# Minibinder mutations against a DUF952 domain-containing protein

The target was a DUF952 domain-containing protein from Actinomycetes.

Target sequence: MIVHHVASAADWQAAVATGSYGTSTRGSSVVETGFVHAAHPHQVAGVLERYYADAREPLVLLVIDTGLLDCPVREEAATSGGERFPHLYGTVPVGAVLEVRPLPR

Starting binder: MEYTAEEIREFLRFLREAFRDLLENPEYWIRASGGEEAYERYMAANKRFIRRLEARLAELERQ

The two are predicted to dock like this:
């Protein structure tokens, strides 16, 4: 399955250097939250508006193949009764990222 | 930060594809989103973003 993740370009560059990506949402690590917060295509605009509205740094869209992950993937709501998003319960190996796209806002 | 017209076109293509899927499959997406209200929020967010980027692209191409 293909899922998407909004990342800062800097966090992605750091992941390339180490081989593994571990930021969940803007500034929160997978160590702190337990998962990387991903999205389906129709959810990406809302994520940018809700969580990255005031971001000044360059953002990229990571295109992730969940078949290449070592961790469970669960469709879950961040809040009770809220929108369901794919949560990746671990770090994302760089090799699982099929594409990195610029994210104009 | 400035983006090129091509970068904007690439992301517009992504957004338009997602929006078209929502538009063409309302019954499926209303059910998958957990109701009509959630579906309408996705529709609105995608439409707003598409219109914003279209305006930026038009501005860049006019200059």
């Amino acid at each position: 399955m293909i899922v998407h993740h909004v990342a800062s370009a800097a966090d992605w560059q750091a992941a390339v250097a180490t081989g593994s990506y571990g930021t969940s949402t803007r500034g929160s690590s997978v160590v702190e939250t337990g998962f990387v917060h991903a999205a389906h295509p129709h959810q990406v605009a809302g994520v940018l508006e809700r969580y990255y509205a005031d971001a000044r740094e360059p953002l990229v869209l990571l295109v992730i193949d969940t078949g290449l992950l070592d961790c469970p993937v669960r469709e879950e709501a961040a809040t009770s009764g809220g929108e369901r998003f794919p949560h990746l319960y671990g770090t994302v190996p760089v090799g699982a990222v099929l594409e990195v796209r610029p994210l104009p806002r | 930060m400035e983006y090129t017209a091509e970068e904007i076109r690439e992301f517009l293509r992504f957004l338009r594809e997602a929006f078209r899927d929502l538009l063409e499959n309302p019954e499926y997406w209303i059910r998958a989103s957990g109701g009509e209200e959630a579906y309408e929020r996705y529709m609105a967010a995608n439409k707003r973003f598409i219109r914003r980027l279209e305006a930026r692209l038009a501005e860049l191409e006019r200059q």

All structures and binding effects were computed rather than measured, and may be mistaken.

## F14H and L22I

Combining F14H and L22I in helix 1 greatly reduced predicted binding. In the starting baseline, binder Phe14 lay against target His4, Pro41, Val44 and Leu61, and binder Leu22 against target His42. The mutant could not be placed reliably. Polar histidine may have suited the largely nonpolar patch poorly, but the two mutations were not separated.

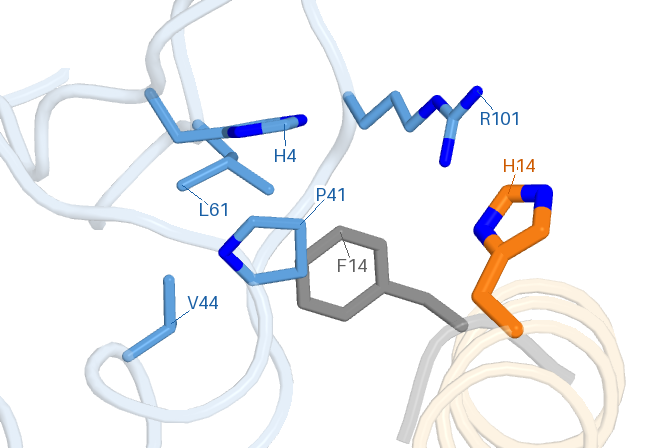
F14H laid onto the earlier pose, with the old side chain gray, the new one orange, and target His4, Pro41, Val44 and Leu61 blue. In every panel, a dashed line is a polar contact in that particular model; the discussion ignores those that don't recur across predictions.

## L15N and L53I

The L15N and L53I mutant came out far behind in the prediction, with no dependable docking position. Binder Leu15 in helix 1 had only grazed target Ala45, while Leu53 in helix 3 had rested on target Pro104 and Arg105. Asparagine may have disturbed the binder's hydrophobic packing, or isoleucine may have fitted the target less well.

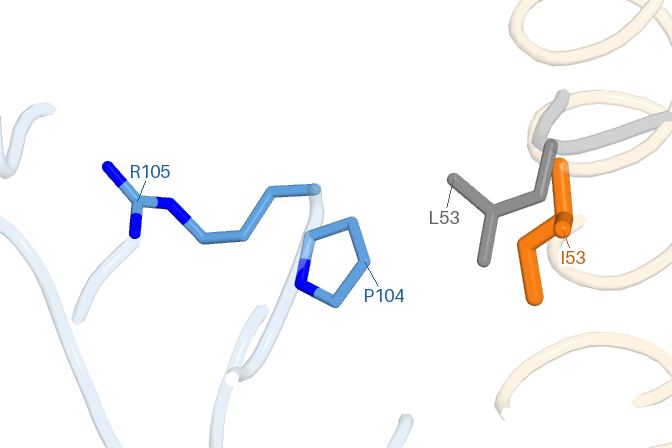
L53I laid onto the earlier pose, beside target Pro104 and Arg105.

## E7I and R52Y

E7I with R52Y left predicted binding about unchanged, and neither was kept. In helix 1, Ile7 reached target Leu103 and Pro104 as well as Pro102, which Glu7 had already touched. In helix 3, Tyr52 gave up arginine's salt bridge to target Glu49. Binder Tyr3 also lost its hydrogen bond to the target backbone, so gains and losses may have cancelled.

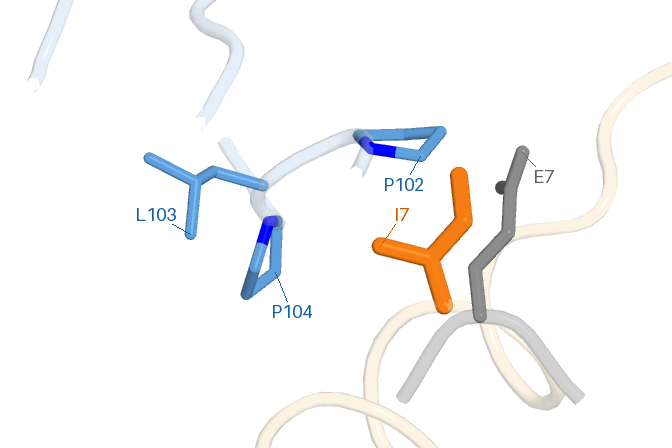
E7I with target Pro102, Leu103 and Pro104.

## F14E

The F14E mutant was predicted to bind far more weakly, and its placement became uncertain. It replaced the ring covering target His4, Pro41, Val44 and Leu61 with a carboxylate. Burying a charge there would be costly, which suggested that this patch needed a hydrophobic partner.

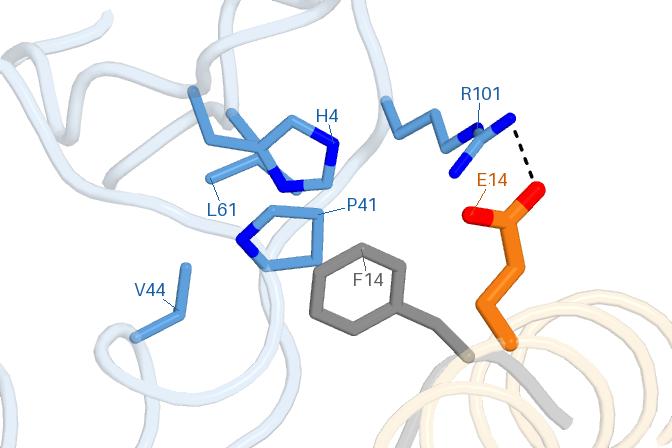
F14E with target His4, Pro41, Val44, Leu61 and Arg101.

## A45R

A45R in helix 3 had a negative predicted effect. The binder's alanine had sat lightly against target Ala45, Gly46 and Glu49. Arginine approached target Glu49 and Glu83 without forming a salt bridge, while binder Phe49 and Leu53 lost contact with target Arg105 and Pro104, respectively. The longer side chain may have shifted the helix.

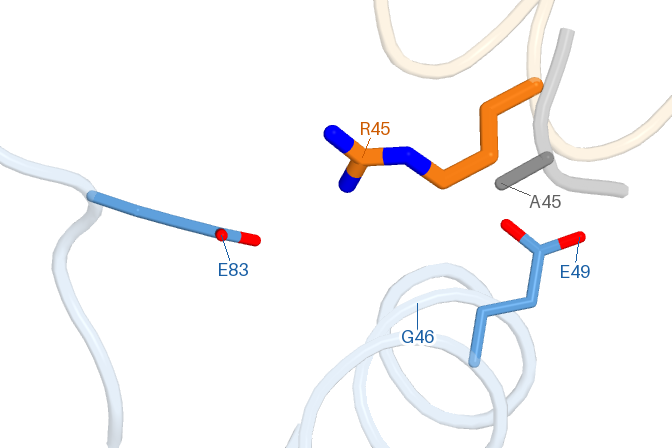
A45R with target Gly46, Glu49 and Glu83.

## Y42D

Y42D improved predicted binding and became the baseline. Tyr42 in helix 3 had touched target His42, Gln43 and Glu83, with a hydrogen bond to Gln43. Aspartate packed only against His42 and sat near the like-charged Glu83, so its own contacts did not explain the gain. Removing the bulky ring may have let its neighbours settle: binder Trp29 reached target His40, binder Ala38 met target Glu83, and binder Ser33 formed a backbone-to-backbone hydrogen bond with target Arg84.

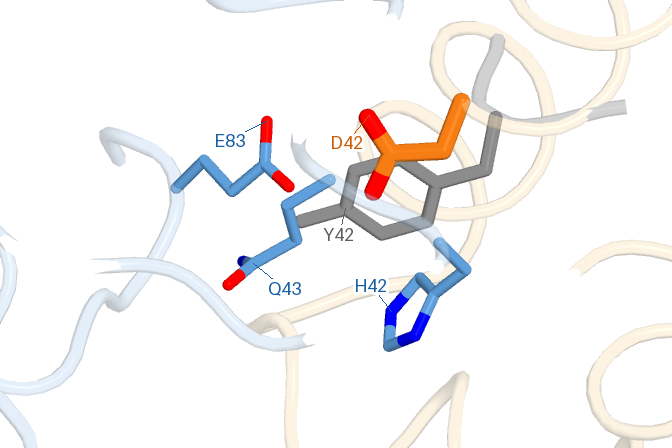
Y42D with target His42, Gln43 and Glu83.

## A45V and R48K

Together, A45V and R48K in helix 3 fell behind the new baseline in the prediction. Valine lay against target Gly46 and Glu49 instead of target Ala45, and lysine did not retain arginine's salt bridge to Glu49. Binder Arg52 picked up that bridge, but the bond from binder Ser33 to target Arg84 disappeared. Either the added bulk or the shorter basic side chain could have been responsible.

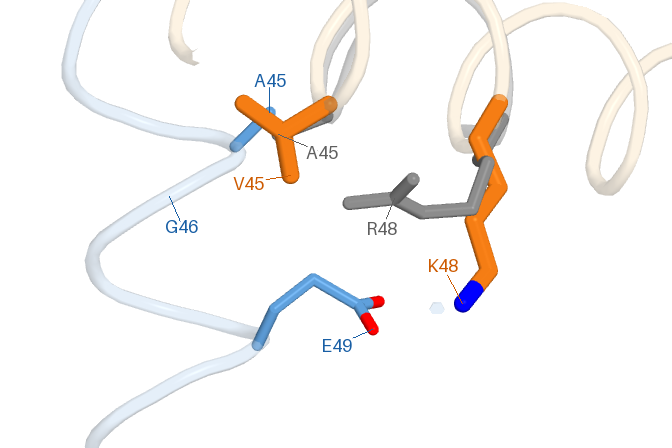
A45V and R48K with target Ala45, Gly46 and Glu49.

## Y3F and S33L

The Y3F and S33L mutant was predicted to bind more tightly, and both mutations were carried forward. In the binder's N-terminal loop, Phe3 stayed against target Leu103 and Pro104 but lost tyrosine's Pro102 contact and its hydrogen bond to the Leu103 backbone. In helix 2, Leu33 kept the backbone bond to target Arg84 and added packing against target His42 and Gln43. That extra burial was a plausible benefit, although neither mutation was tested alone.

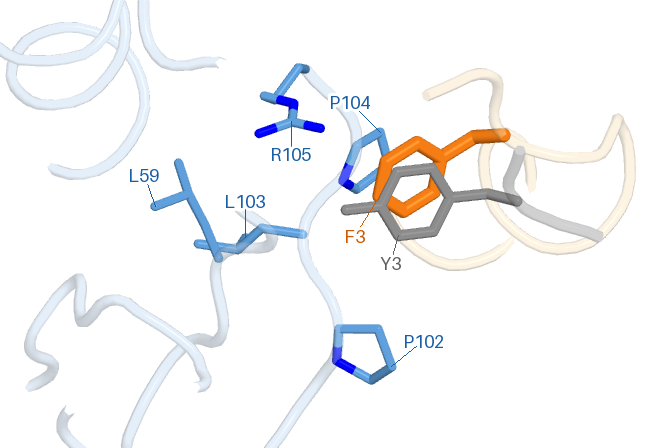
Y3F with target Pro102, Leu103, Pro104 and Arg105.

## D21E and L33F

Predicted binding dropped sharply with D21E and L33F. Asp21 in helix 1 had brushed target His42, whereas glutamate found no consistent partner. Binder Phe33 spread over target His40, His42 and Gln43 but lost the backbone bond to target Arg84. That loss may have mattered, though the longer acid at binder position 21 could also have contributed.

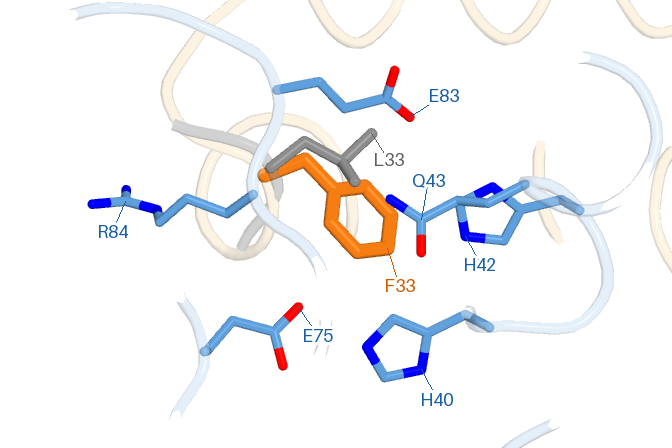
L33F with target His40, His42, Gln43 and Arg84.

## F11Y

F11Y in helix 1 reduced predicted binding. Binder Phe11 had nestled against target Leu48, Leu103 and Pro104. Tyrosine exchanged Leu48 for target Leu61, and binder Phe14 lost its contacts with target Val44 and Leu61. The added hydroxyl probably fitted this greasy surface poorly and disturbed the neighbouring ring.

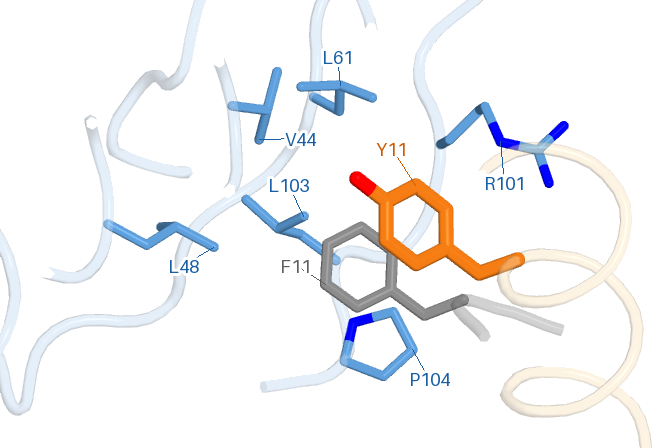
F11Y with target Val44, Leu48, Leu61, Leu103 and Pro104.

## L22F and A32L

The predicted effect of L22F with A32L was strongly negative. Binder Phe22 touched target His42, as leucine had. In helix 2, Ala32 had scarcely reached target Arg84, whereas Leu32 made a backbone hydrogen bond to it and met target His40 and Glu75. However, target His42 lost its packing with binder Leu33 and its hydrogen bond with binder Asp42, suggesting that the added bulk crowded this region.

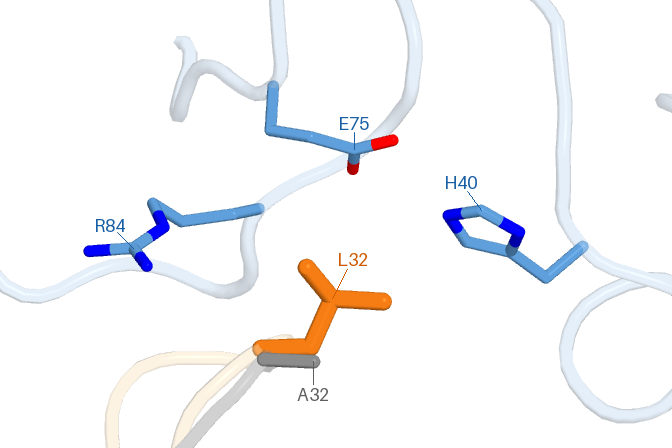
A32L with target His40, Glu75 and Arg84.

## A45L and R48Q

With A45L and R48Q, the design was predicted to bind more weakly. Despite its size, binder Leu45 only skimmed target Gly46 and Glu49, much as alanine had. Neutral glutamine lost the salt bridge from binder Arg48 to target Glu49. The pair thus appeared to surrender a charge interaction for little new packing.

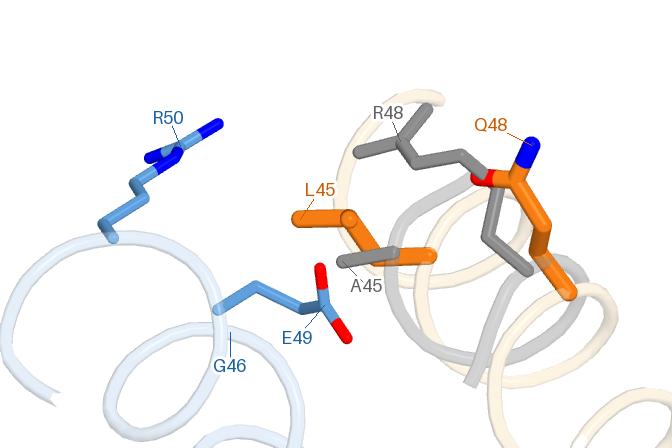
A45L and R48Q with target Gly46, Glu49 and Arg50.

## L33V

L33V made no clear difference to predicted binding, so leucine stayed. Valine lost the packing against target His42 and Gln43 but preserved the backbone bond to target Arg84. Those side-chain contacts may have been dispensable, or offset as binder Glu7 and Ile8 returned to target Pro102 and Pro104.

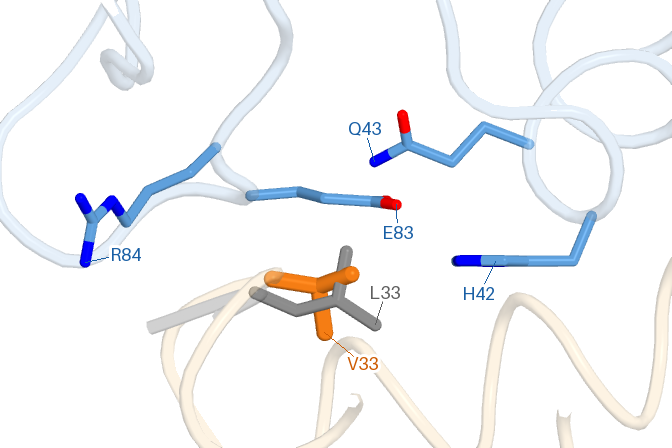
L33V with target His42, Gln43, Glu83 and Arg84.

## L22M and F49L

The L22M and F49L mutant came out ahead in the prediction and became the baseline. Binder Met22 remained against target His42, which gained a hydrogen bond with binder Asp21 and lost one with binder Asp42. In helix 3, Leu49 kept phenylalanine's contact with target Ala45 and traded target Leu48 for Arg105. Flexible methionine or smaller leucine may have eased the fit, but their contributions were not isolated.

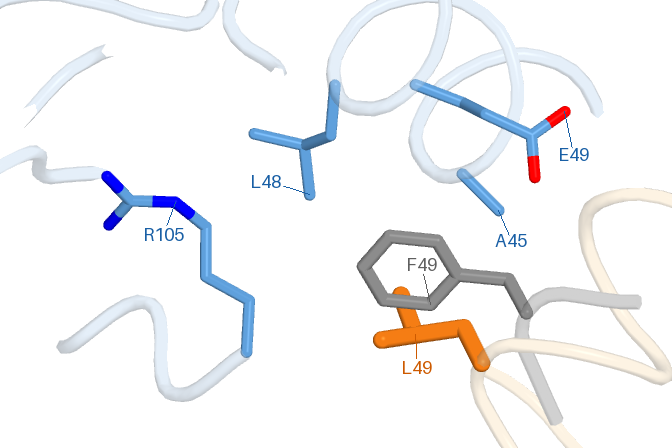
F49L with target Ala45, Leu48, Glu49 and Arg105.

## E10Q and N46Q

E10Q with N46Q greatly reduced predicted binding, leaving no trustworthy arrangement of the complex. Glu10 in helix 1 had made a backbone hydrogen bond to target Arg101, and Asn46 in helix 3 had bonded to the backbone of target His42. Glutamine's extra methylene may have spoiled the latter geometry, though removing a negative charge near Arg101 could also have hurt.

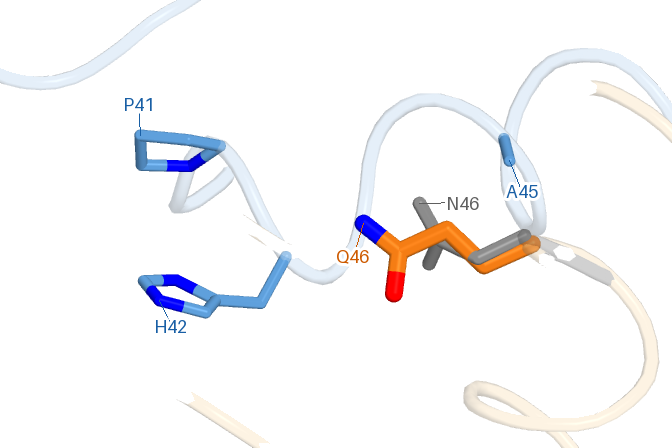
N46Q laid onto the earlier pose, with target Pro41, His42 and Ala45.

## R31E and L33F

Predicted binding was essentially unchanged by R31E and L33F in helix 2, and the baseline stood. Binder position 31 stayed at the fringe of target Arg84 with either charge. Binder Phe33 added target His42 to leucine's Gln43 contact and this time kept the backbone bond to Arg84. Phenylalanine was therefore tolerable here, suggesting that the earlier drop involved D21E or the different surrounding sequence.

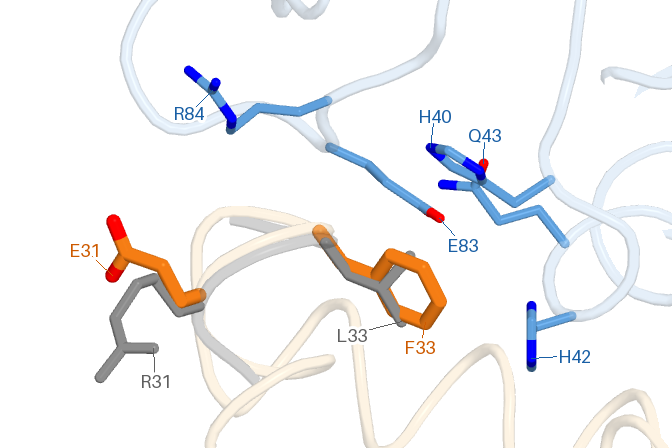
L33F and R31E with target His40, His42, Gln43 and Arg84.

## A45N

A45N came out behind in the prediction. Asparagine kept alanine's contact with target Ala45 and added Gly46, but binder Asp21 lost its hydrogen bond to target His42, and binder Asp42 left target Gln43. As with the other replacements here, a larger side chain may have prevented helix 3 from seating as well.

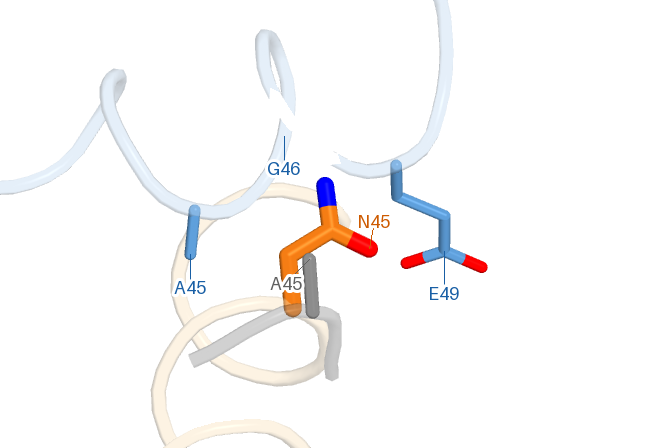
A45N with target Ala45, Gly46 and Glu49.

## L53V

The predicted effect of L53V was negative, and leucine was retained. Binder Leu53 had rested against target Pro104 and Arg105, whereas valine hardly reached Pro104. The bond from binder Asp21 to target His42 also disappeared. Leucine's reach and shape probably suited this site better than a β-branched side chain, consistent with the mutant containing L53I.

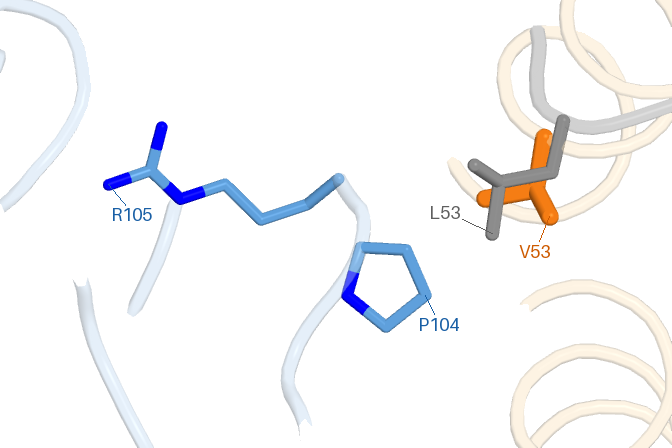
L53V with target Pro104 and Arg105.

## Final design

The best design carried Y3F, L22M, S33L, Y42D and F49L, and came out far ahead of the starting binder in the prediction, with a confidently modelled interface.

Final binder: MEFTAEEIREFLRFLREAFRDMLENPEYWIRALGGEEAYERDMAANKRLIRRLEARLAELERQ

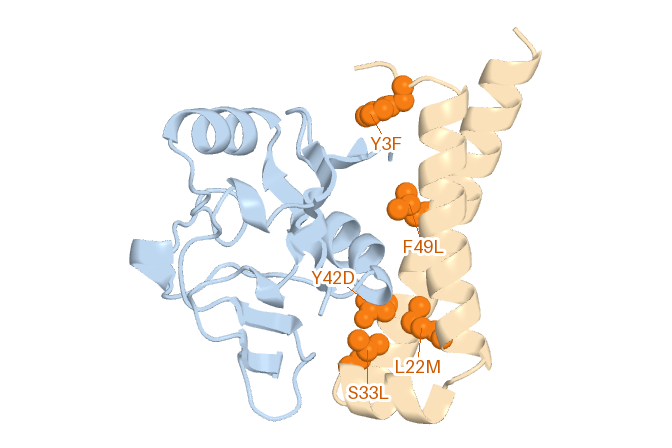
The final complex, with the target pale blue, the binder pale orange and side chains that differ from the start as orange spheres.

## What the predictions favored

The predictions favored phenylalanine at binder positions 11 and 14, covering the nonpolar surface around target Pro41, Val44, Leu61, Leu103 and Pro104. A hydroxyl at 11 or a negative charge at 14 was disfavored. Hydrophobic binder residues Phe3, Ile8, Leu49 and Leu53 flanked the target's C-terminal stretch, where valine at 53 appeared too short.

Around target His42, the preferred binder had Asp21, Met22, Trp29 and Asn46, with aspartate rather than tyrosine at position 42. Binder position 33 accepted leucine, valine or phenylalanine when its backbone bond to target Arg84 survived. Mutants that lengthened binder Asp21 or Asn46, or added bulk at 22 and 32, fared much worse, although each carried two mutations.

In helix 3, the predictions favored a small alanine at position 45 over every larger residue tried. Less certainly, since it was only changed alongside position 45, they favored keeping binder Arg48 for its salt bridge to target Glu49.